# Nanobody variants against a halobacterial nucleotide modification associated domain

The starting design is a 126-residue nanobody (VHH) that sits across helices and strands of its target, a nucleotide modification associated domain-containing protein from Halobacteria, or possibly one domain of it.

Target sequence: MDDGVTELEQRSRIYQDETIARIRVLEVPSSETYPRGVKYAFHYGVRGAPNPIIRFDNHHGPDELHLETETFELNRPALTTLRNAWIAALPAAKRSDWR

Starting design: EVQLVESGGGVVQPGGSLRLSCAASGFTFSDYAMHWVRQAPGKGPEWVSSISIFPDVTLYADSVKGRFTISRDNSKNTLYLQMNSLRPEDTALYYCARTLTPGFNLTLNFSRFVYSSQGTLVTVSS

The two are predicted to dock like this:
């Protein structure tokens, strides 16, 4: 079913230290929930854990930063800023995988 | 030597506004996340707001969200806090703080921040 959703990017990697890093970016129909027409998640955390170490997403509409158990609403940062902030938040040895 | 010097505090009526500044020196300002922490009389420290090395990634405590705006000017090595709609509960000594290490480090562990010794006093009263 083609519902106007296009996968712009999906990448994941599981590391030897049992962490997972994952990017998902979808183009979706513009709506009140997704006024920029983009749904995204930038995730880093322990595989299988209920909370991330860090994640940026707009799953529920608002731009959110999840730091372990804490969630903060962001003021519409640019998508390129979110990607670069997420890469910078990874352990240094893992950053080059995502540039 | 790391130095952080706050200014802009004062006495203001409820509903008023103040803008705090924090002049930084002794380190590469743009490489560090920066924070505002406040301490009301007789209470422990309370985190207020943080700004990352990417200035449009900013965090706020629920108690100040929508009323306070954190910003930075890396060309002037200065951190700001615009405080609007002030309430008596905002009365406190306000400190700017640097994260312990450079990079994108938005930890909520306030005991590990680098603080000034002074702070700037904000008093909100009728």

All structures and binding effects here are computed, so they are plausible estimates rather than measurements. Numbering is sequential along each chain and follows no antibody scheme.

In the binder's CDR3 loop, Phe104 lies against target strand residues Ile54 and Phe56 and helix residues Ala85, Ala88 and Ala89, while Leu108 meets target Glu70 and Phe72. From CDR2, binder Phe54 covers target Thr81, Asn84, Ala85 and Ala88, and binder Asp56 rests on target Pro77 and Thr81. Binder Trp47 and Leu59 both contact target Phe72, with Leu59 also reaching target Leu65. Binder Lys65 forms a salt bridge with target Glu73.

Each candidate changes one binder residue and is compared with the reference, the best design up to that point.

Candidate 1. Leu106→Trp is predicted to be deleterious. The CDR3 leucine only grazes target strand residues Leu65 and Leu67, and with tryptophan the binder has no reliable placement. The large indole may be hard to accommodate here, and the starting design remains the reference.

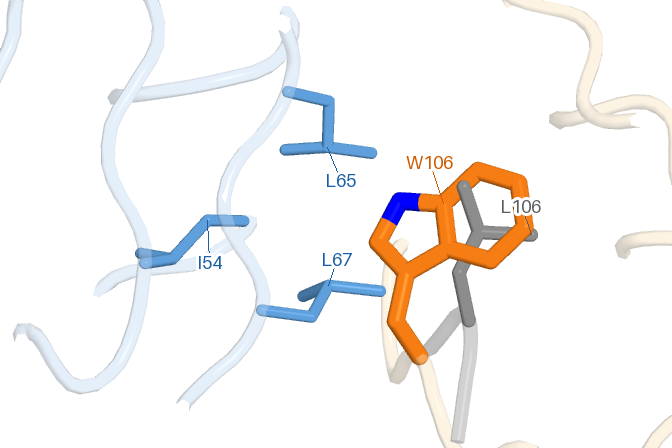
Leu106→Trp, with the old side chain in gray, the new one in orange, and target Ile54, Leu65 and Leu67 in blue. These views use one predicted model apiece and draw its polar contacts as dashes; the description keeps to bonds found in a majority of the models.

Candidate 2. With Val57→Ile, predicted affinity rises. Valine makes only glancing contact with target Phe56, Leu74, Thr81 and Ala85, whereas isoleucine settles against Phe56 and Thr81. Its extra carbon probably fills a gap between strand and helix while keeping the branched, nonpolar shape. Ile57 is carried forward in the new reference.

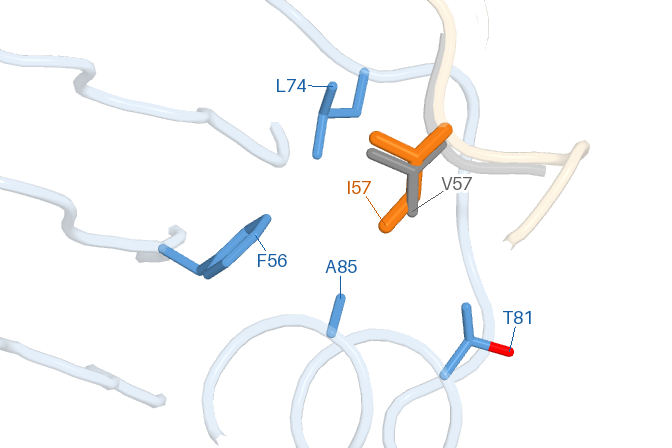
Val57→Ile among target Phe56, Leu74, Thr81 and Ala85.

Candidate 3. Phe104→Trp is computed to be strongly unfavorable. Phenylalanine spans the nonpolar surface from target Ile54 and Phe56 to the helix alanines, but the tryptophan variant yields no dependable complex. A site suited to a single ring may fit the larger indole poorly.

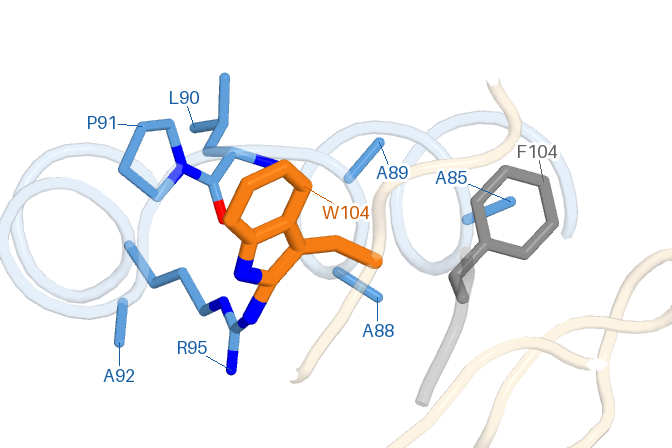
Phe104→Trp with target residues including Ala85, Ala88, Ala89 and Arg95.

Candidate 4. Ile57→Gln ranks far lower. Isoleucine lies against target Phe56 and Thr81, and with glutamine the binder's position becomes uncertain. A likely cost is putting a polar amide, which needs water or hydrogen-bond partners, into largely nonpolar surroundings.

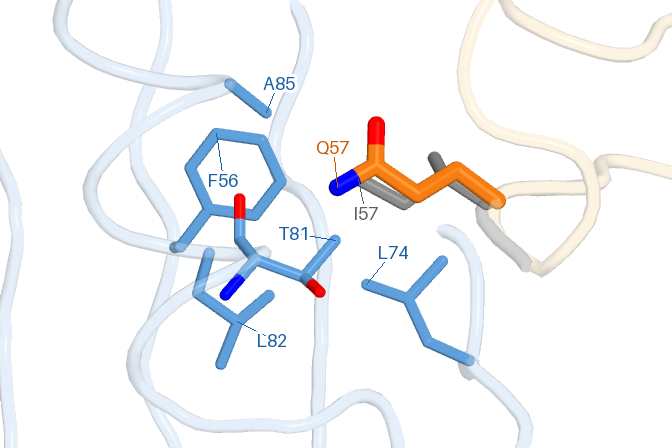
Ile57→Gln laid onto the reference pose, near target Phe56, Leu74, Thr81 and Ala85.

Candidate 5. Predicted affinity falls sharply with Phe104→Leu. The reference ring contacts both the target's strand and its helix, while the leucine variant cannot be placed with confidence. Hydrophobicity alone seems insufficient, perhaps because a shorter, branched side chain cannot supply the same flat face.

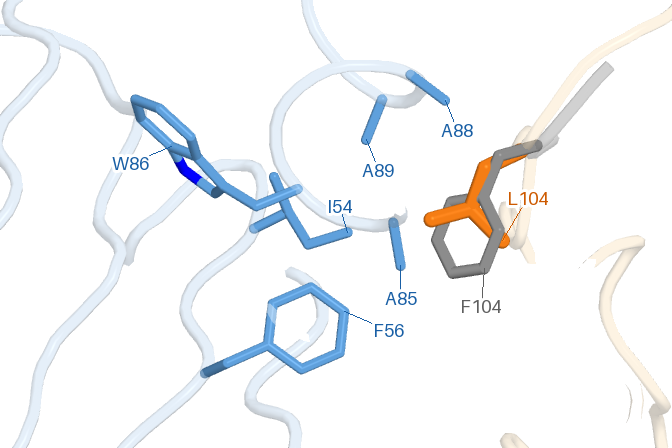
Phe104→Leu with target Ile54, Phe56, Ala85, Trp86, Ala88 and Ala89.

Candidate 6. Leu59→Asp is predicted to be highly deleterious. Leucine covers target Leu65 and Phe72, and no trustworthy binding arrangement emerges with aspartate. A carboxylate would have to shed water to sit on these nonpolar strand residues, which plausibly accounts for the loss.

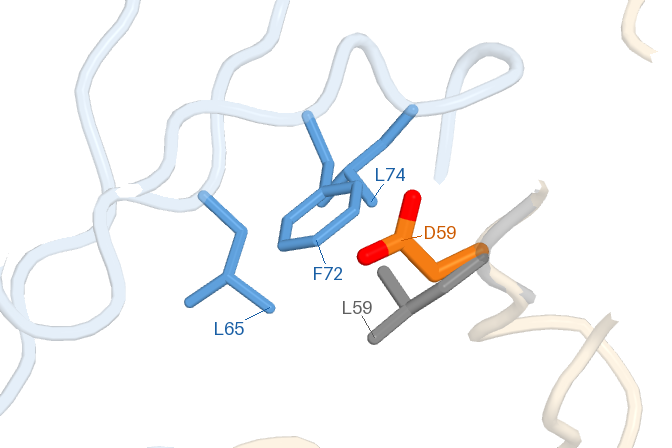
Leu59→Asp laid onto the reference pose, beside target Leu65, Phe72 and Leu74.

Candidate 7. Leu106→Trp, now in the presence of Ile57, ranks far lower. Leucine here just brushes target Leu67, and tryptophan again leaves the complex poorly defined. Both backgrounds therefore disfavor this bulkier side chain.

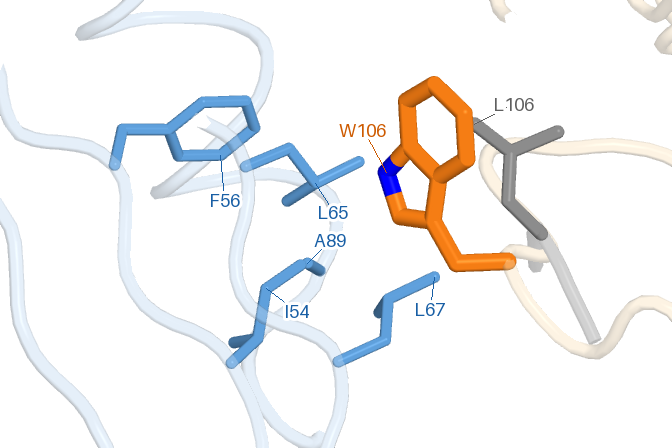
Leu106→Trp with target Ile54, Phe56, Leu65, Leu67 and Ala89.

Candidate 8. Asp56→Tyr is computed to be unfavorable. Aspartate rests on target Thr81 in this reference, but tyrosine finds no consistent partner. Binder Phe54 also loses its packing against target Thr81, Asn84 and Ala85, and binder Pro55 takes its place there. The loop appears to shift, trading a broad aromatic contact for a smaller proline one.

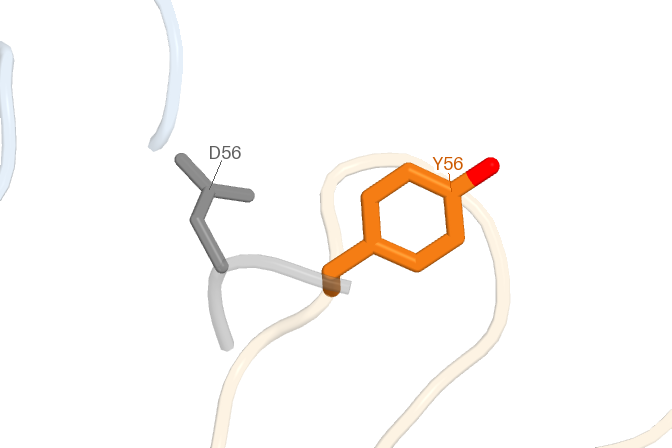
Asp56→Tyr, with the reference binder laid onto the new pose and no target residue near enough to draw.

Candidate 9. Leu106→Val brings a steep fall in predicted affinity. Leucine's light touch on target Leu67 hardly explains why the valine variant lacks a convincing pose. One possibility is that the shorter, β-branched residue alters the shape of CDR3.

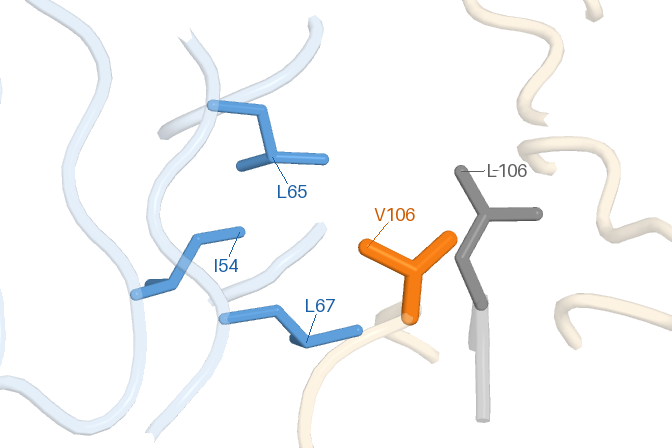
Leu106→Val near target Ile54, Leu65 and Leu67.

Candidate 10. Leu106→Asn is predicted to be strongly deleterious. Asparagine is close to leucine in size but polar, and the faint contact with target Leu67 gives way to an uncertain complex. With larger, smaller and polar replacements all disfavored, leucine may help support the loop that presents binder Phe104.

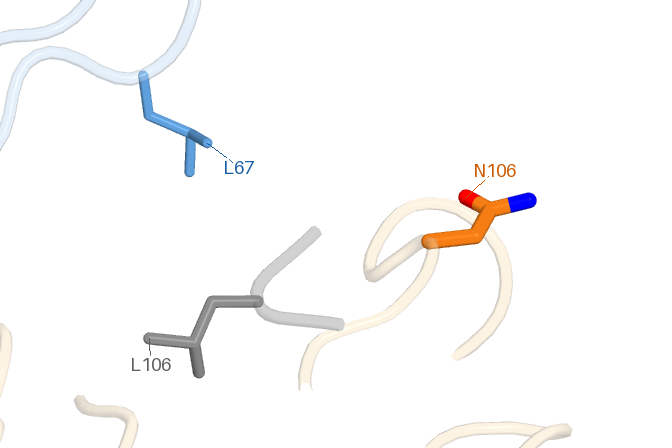
Leu106→Asn laid onto the reference pose, beside target Leu67.

Candidate 11. Phe54→Met ranks far below the reference. The binder's ring lies along the target helix over Thr81, Asn84, Ala85 and Ala88, whereas methionine gives no reliable docking. A flexible chain probably covers this surface less well than a rigid ring.

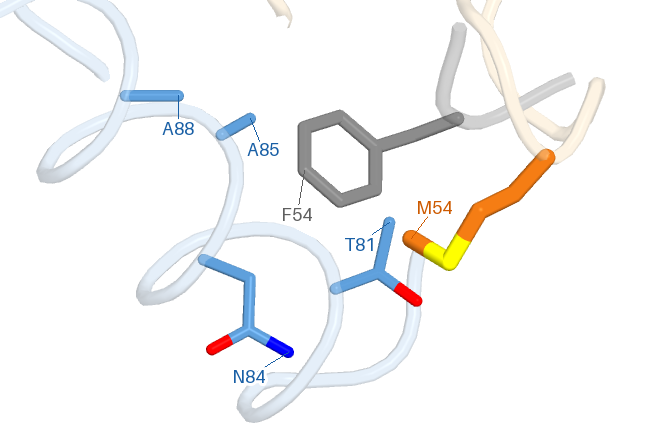
Phe54→Met with target Thr81, Asn84, Ala85 and Ala88.

Candidate 12. Predicted affinity falls with Phe54→Tyr. Tyrosine still lies against target Thr81, Asn84 and Ala85, but loses the packing on Ala88. The penalty is smaller than for methionine, suggesting that the ring preserves much of the fit while the hydroxyl disturbs it.

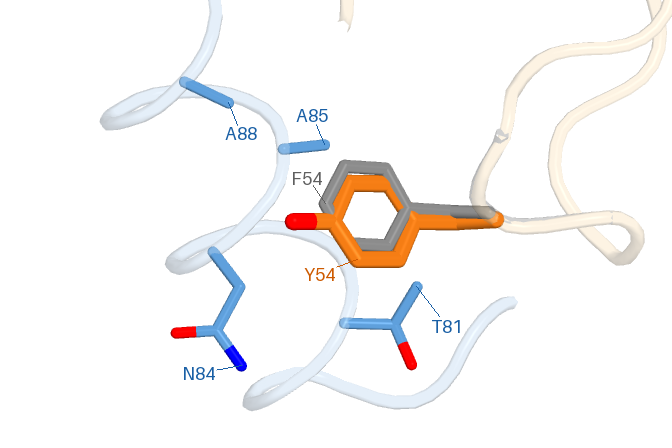
Phe54→Tyr beside target Thr81, Asn84, Ala85 and Ala88.

Candidate 13. Thr58→Ala is predicted to be beneficial. Threonine skims target Leu74, and alanine skims Glu73 and Leu74, so the contacts do not explain the gain. A smaller side chain might let its binder neighbors Ile57 and Leu59 settle better. The reference now carries Ile57 and Ala58.

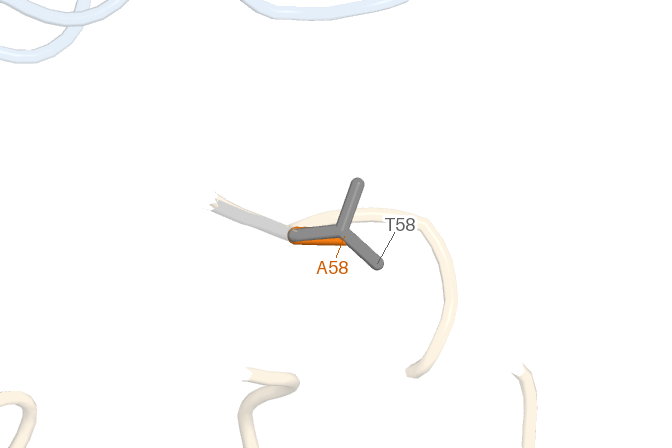
Thr58→Ala, with no target residue near enough to draw.

Candidate 14. Asp56→Phe is computed to be very unfavorable. In this reference aspartate leans on target loop residue Pro77, and the phenylalanine variant has no well-defined pose. Together with the tyrosine result, this suggests that bulky rings are ill suited to the spot where the target's loop enters its helix.

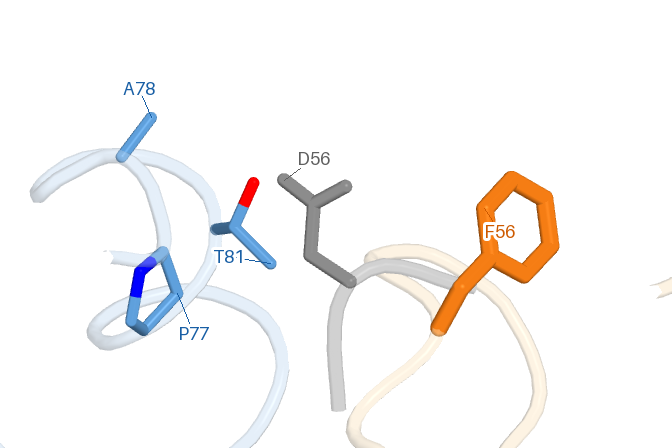
Asp56→Phe laid onto the reference pose, near target Pro77, Ala78 and Thr81.

Candidate 15. Phe104→Trp, repeated with Ala58 present, ranks far lower. This time tryptophan is placed against the same target residues as phenylalanine: Ile54, Phe56, Ala85, Ala88 and Ala89. The contacts thus leave the loss unexplained, although a larger ring could touch the same neighbors while fitting less comfortably.

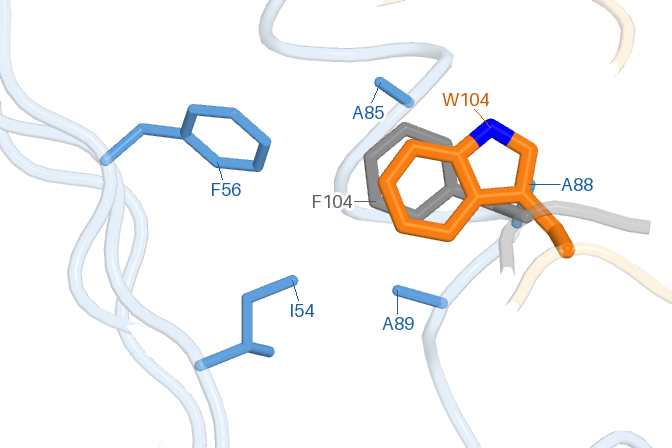
Phe104→Trp among target Ile54, Phe56, Ala85, Ala88 and Ala89.

Candidate 16. With Phe104→Ala, predicted affinity falls heavily. The ring's broad packing across strand and helix shrinks to a marginal contact with target Ala88, and binder Phe54 loses its own hold on that alanine. Removing the ring probably leaves a cavity and loosens the adjacent interface.

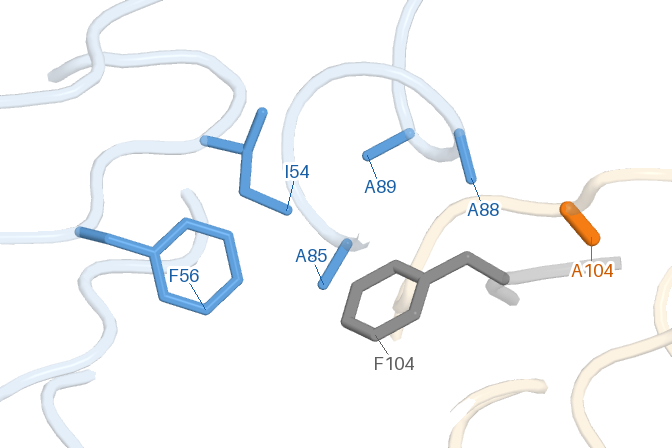
Phe104→Ala with target Ile54, Phe56, Ala85, Ala88 and Ala89.

Candidate 17. Ala58→Glu is predicted to be severely deleterious. Alanine lightly touches target Glu73 and Leu74, while glutamate grazes only Leu74, and binder Asp56 no longer rests on target Pro77. Added bulk, or repulsion from target Glu73, may displace this stretch of the binder.

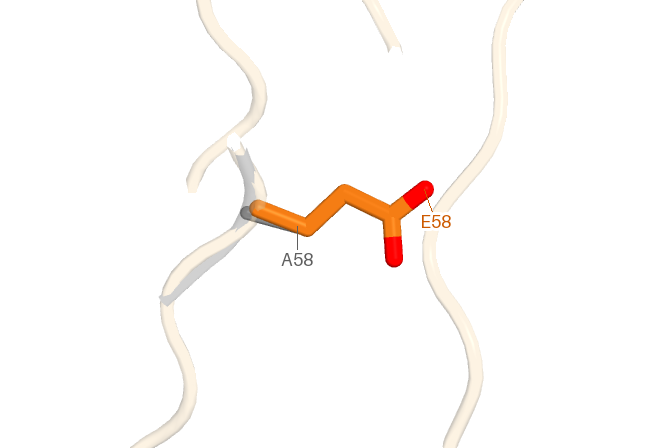
Ala58→Glu, with no target residue within drawing range.

Candidate 18. Asp56→Ser ranks much lower. Aspartate contacts target Pro77, but with serine the binding geometry is doubtful. Being small and polar is apparently not enough, and the position may need the charge or reach of a carboxylate.

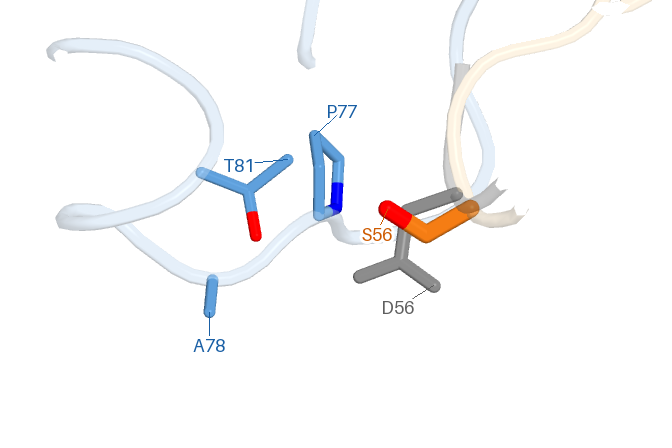
Asp56→Ser laid onto the reference pose, near target Pro77, Ala78 and Thr81.

Candidate 19. Asp56→Glu is computed to be favorable. Where aspartate rests only on target Pro77, glutamate lies against Pro77 and Thr81 and forms hydrogen bonds to Thr81 and the backbone of Ala78. The extra methylene seems to carry the same charge within reach of donors at the start of the helix. Glu56 is kept.

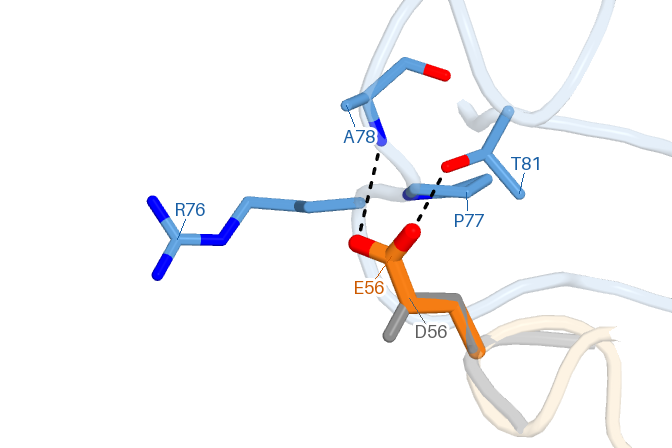
Asp56→Glu with target Arg76, Pro77, Ala78 and Thr81.

The best design overall is candidate 19, which combines Asp56→Glu + Val57→Ile + Thr58→Ala. It ranks far higher than the start, and its interface is predicted with confidence.

Final design: EVQLVESGGGVVQPGGSLRLSCAASGFTFSDYAMHWVRQAPGKGPEWVSSISIFPEIALYADSVKGRFTISRDNSKNTLYLQMNSLRPEDTALYYCARTLTPGFNLTLNFSRFVYSSQGTLVTVSS

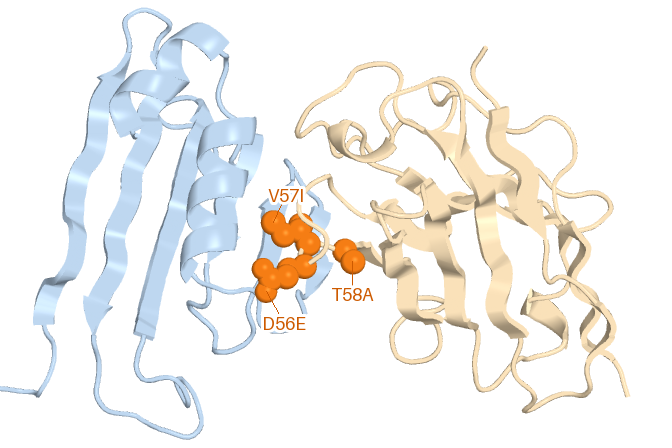
The final complex, with the target in pale blue, the binder in pale orange, and binder Glu56, Ile57 and Ala58 side chains as orange spheres.

Against this target, the predictions favor closely fitted nonpolar side chains, with polar contacts at the edges. Phenylalanine is preferred at binder position 104, bridging target Ile54 and Phe56 and the helix alanines, and at binder position 54, along the helix. Binder Ile57 suits the space between target Phe56 and Thr81, and binder Leu59 suits target Leu65 and Phe72. Glutamate does best at binder position 56, where it reaches target Ala78 and Thr81. Binder Ala58 and Leu106 are favored despite little direct contact. Binder Trp47 and Leu108 on target Phe72, and the salt bridge from binder Lys65 to target Glu73, persist in the final model, though no candidate varies them.

On the binder, the predictions argue against enlarging or shrinking Phe104, exchanging Phe54 for methionine or tyrosine, and replacing Leu106 merely because it looks idle. They also disfavor an aromatic ring or serine at 56, a polar amide at 57, and negative charge at 58 or 59.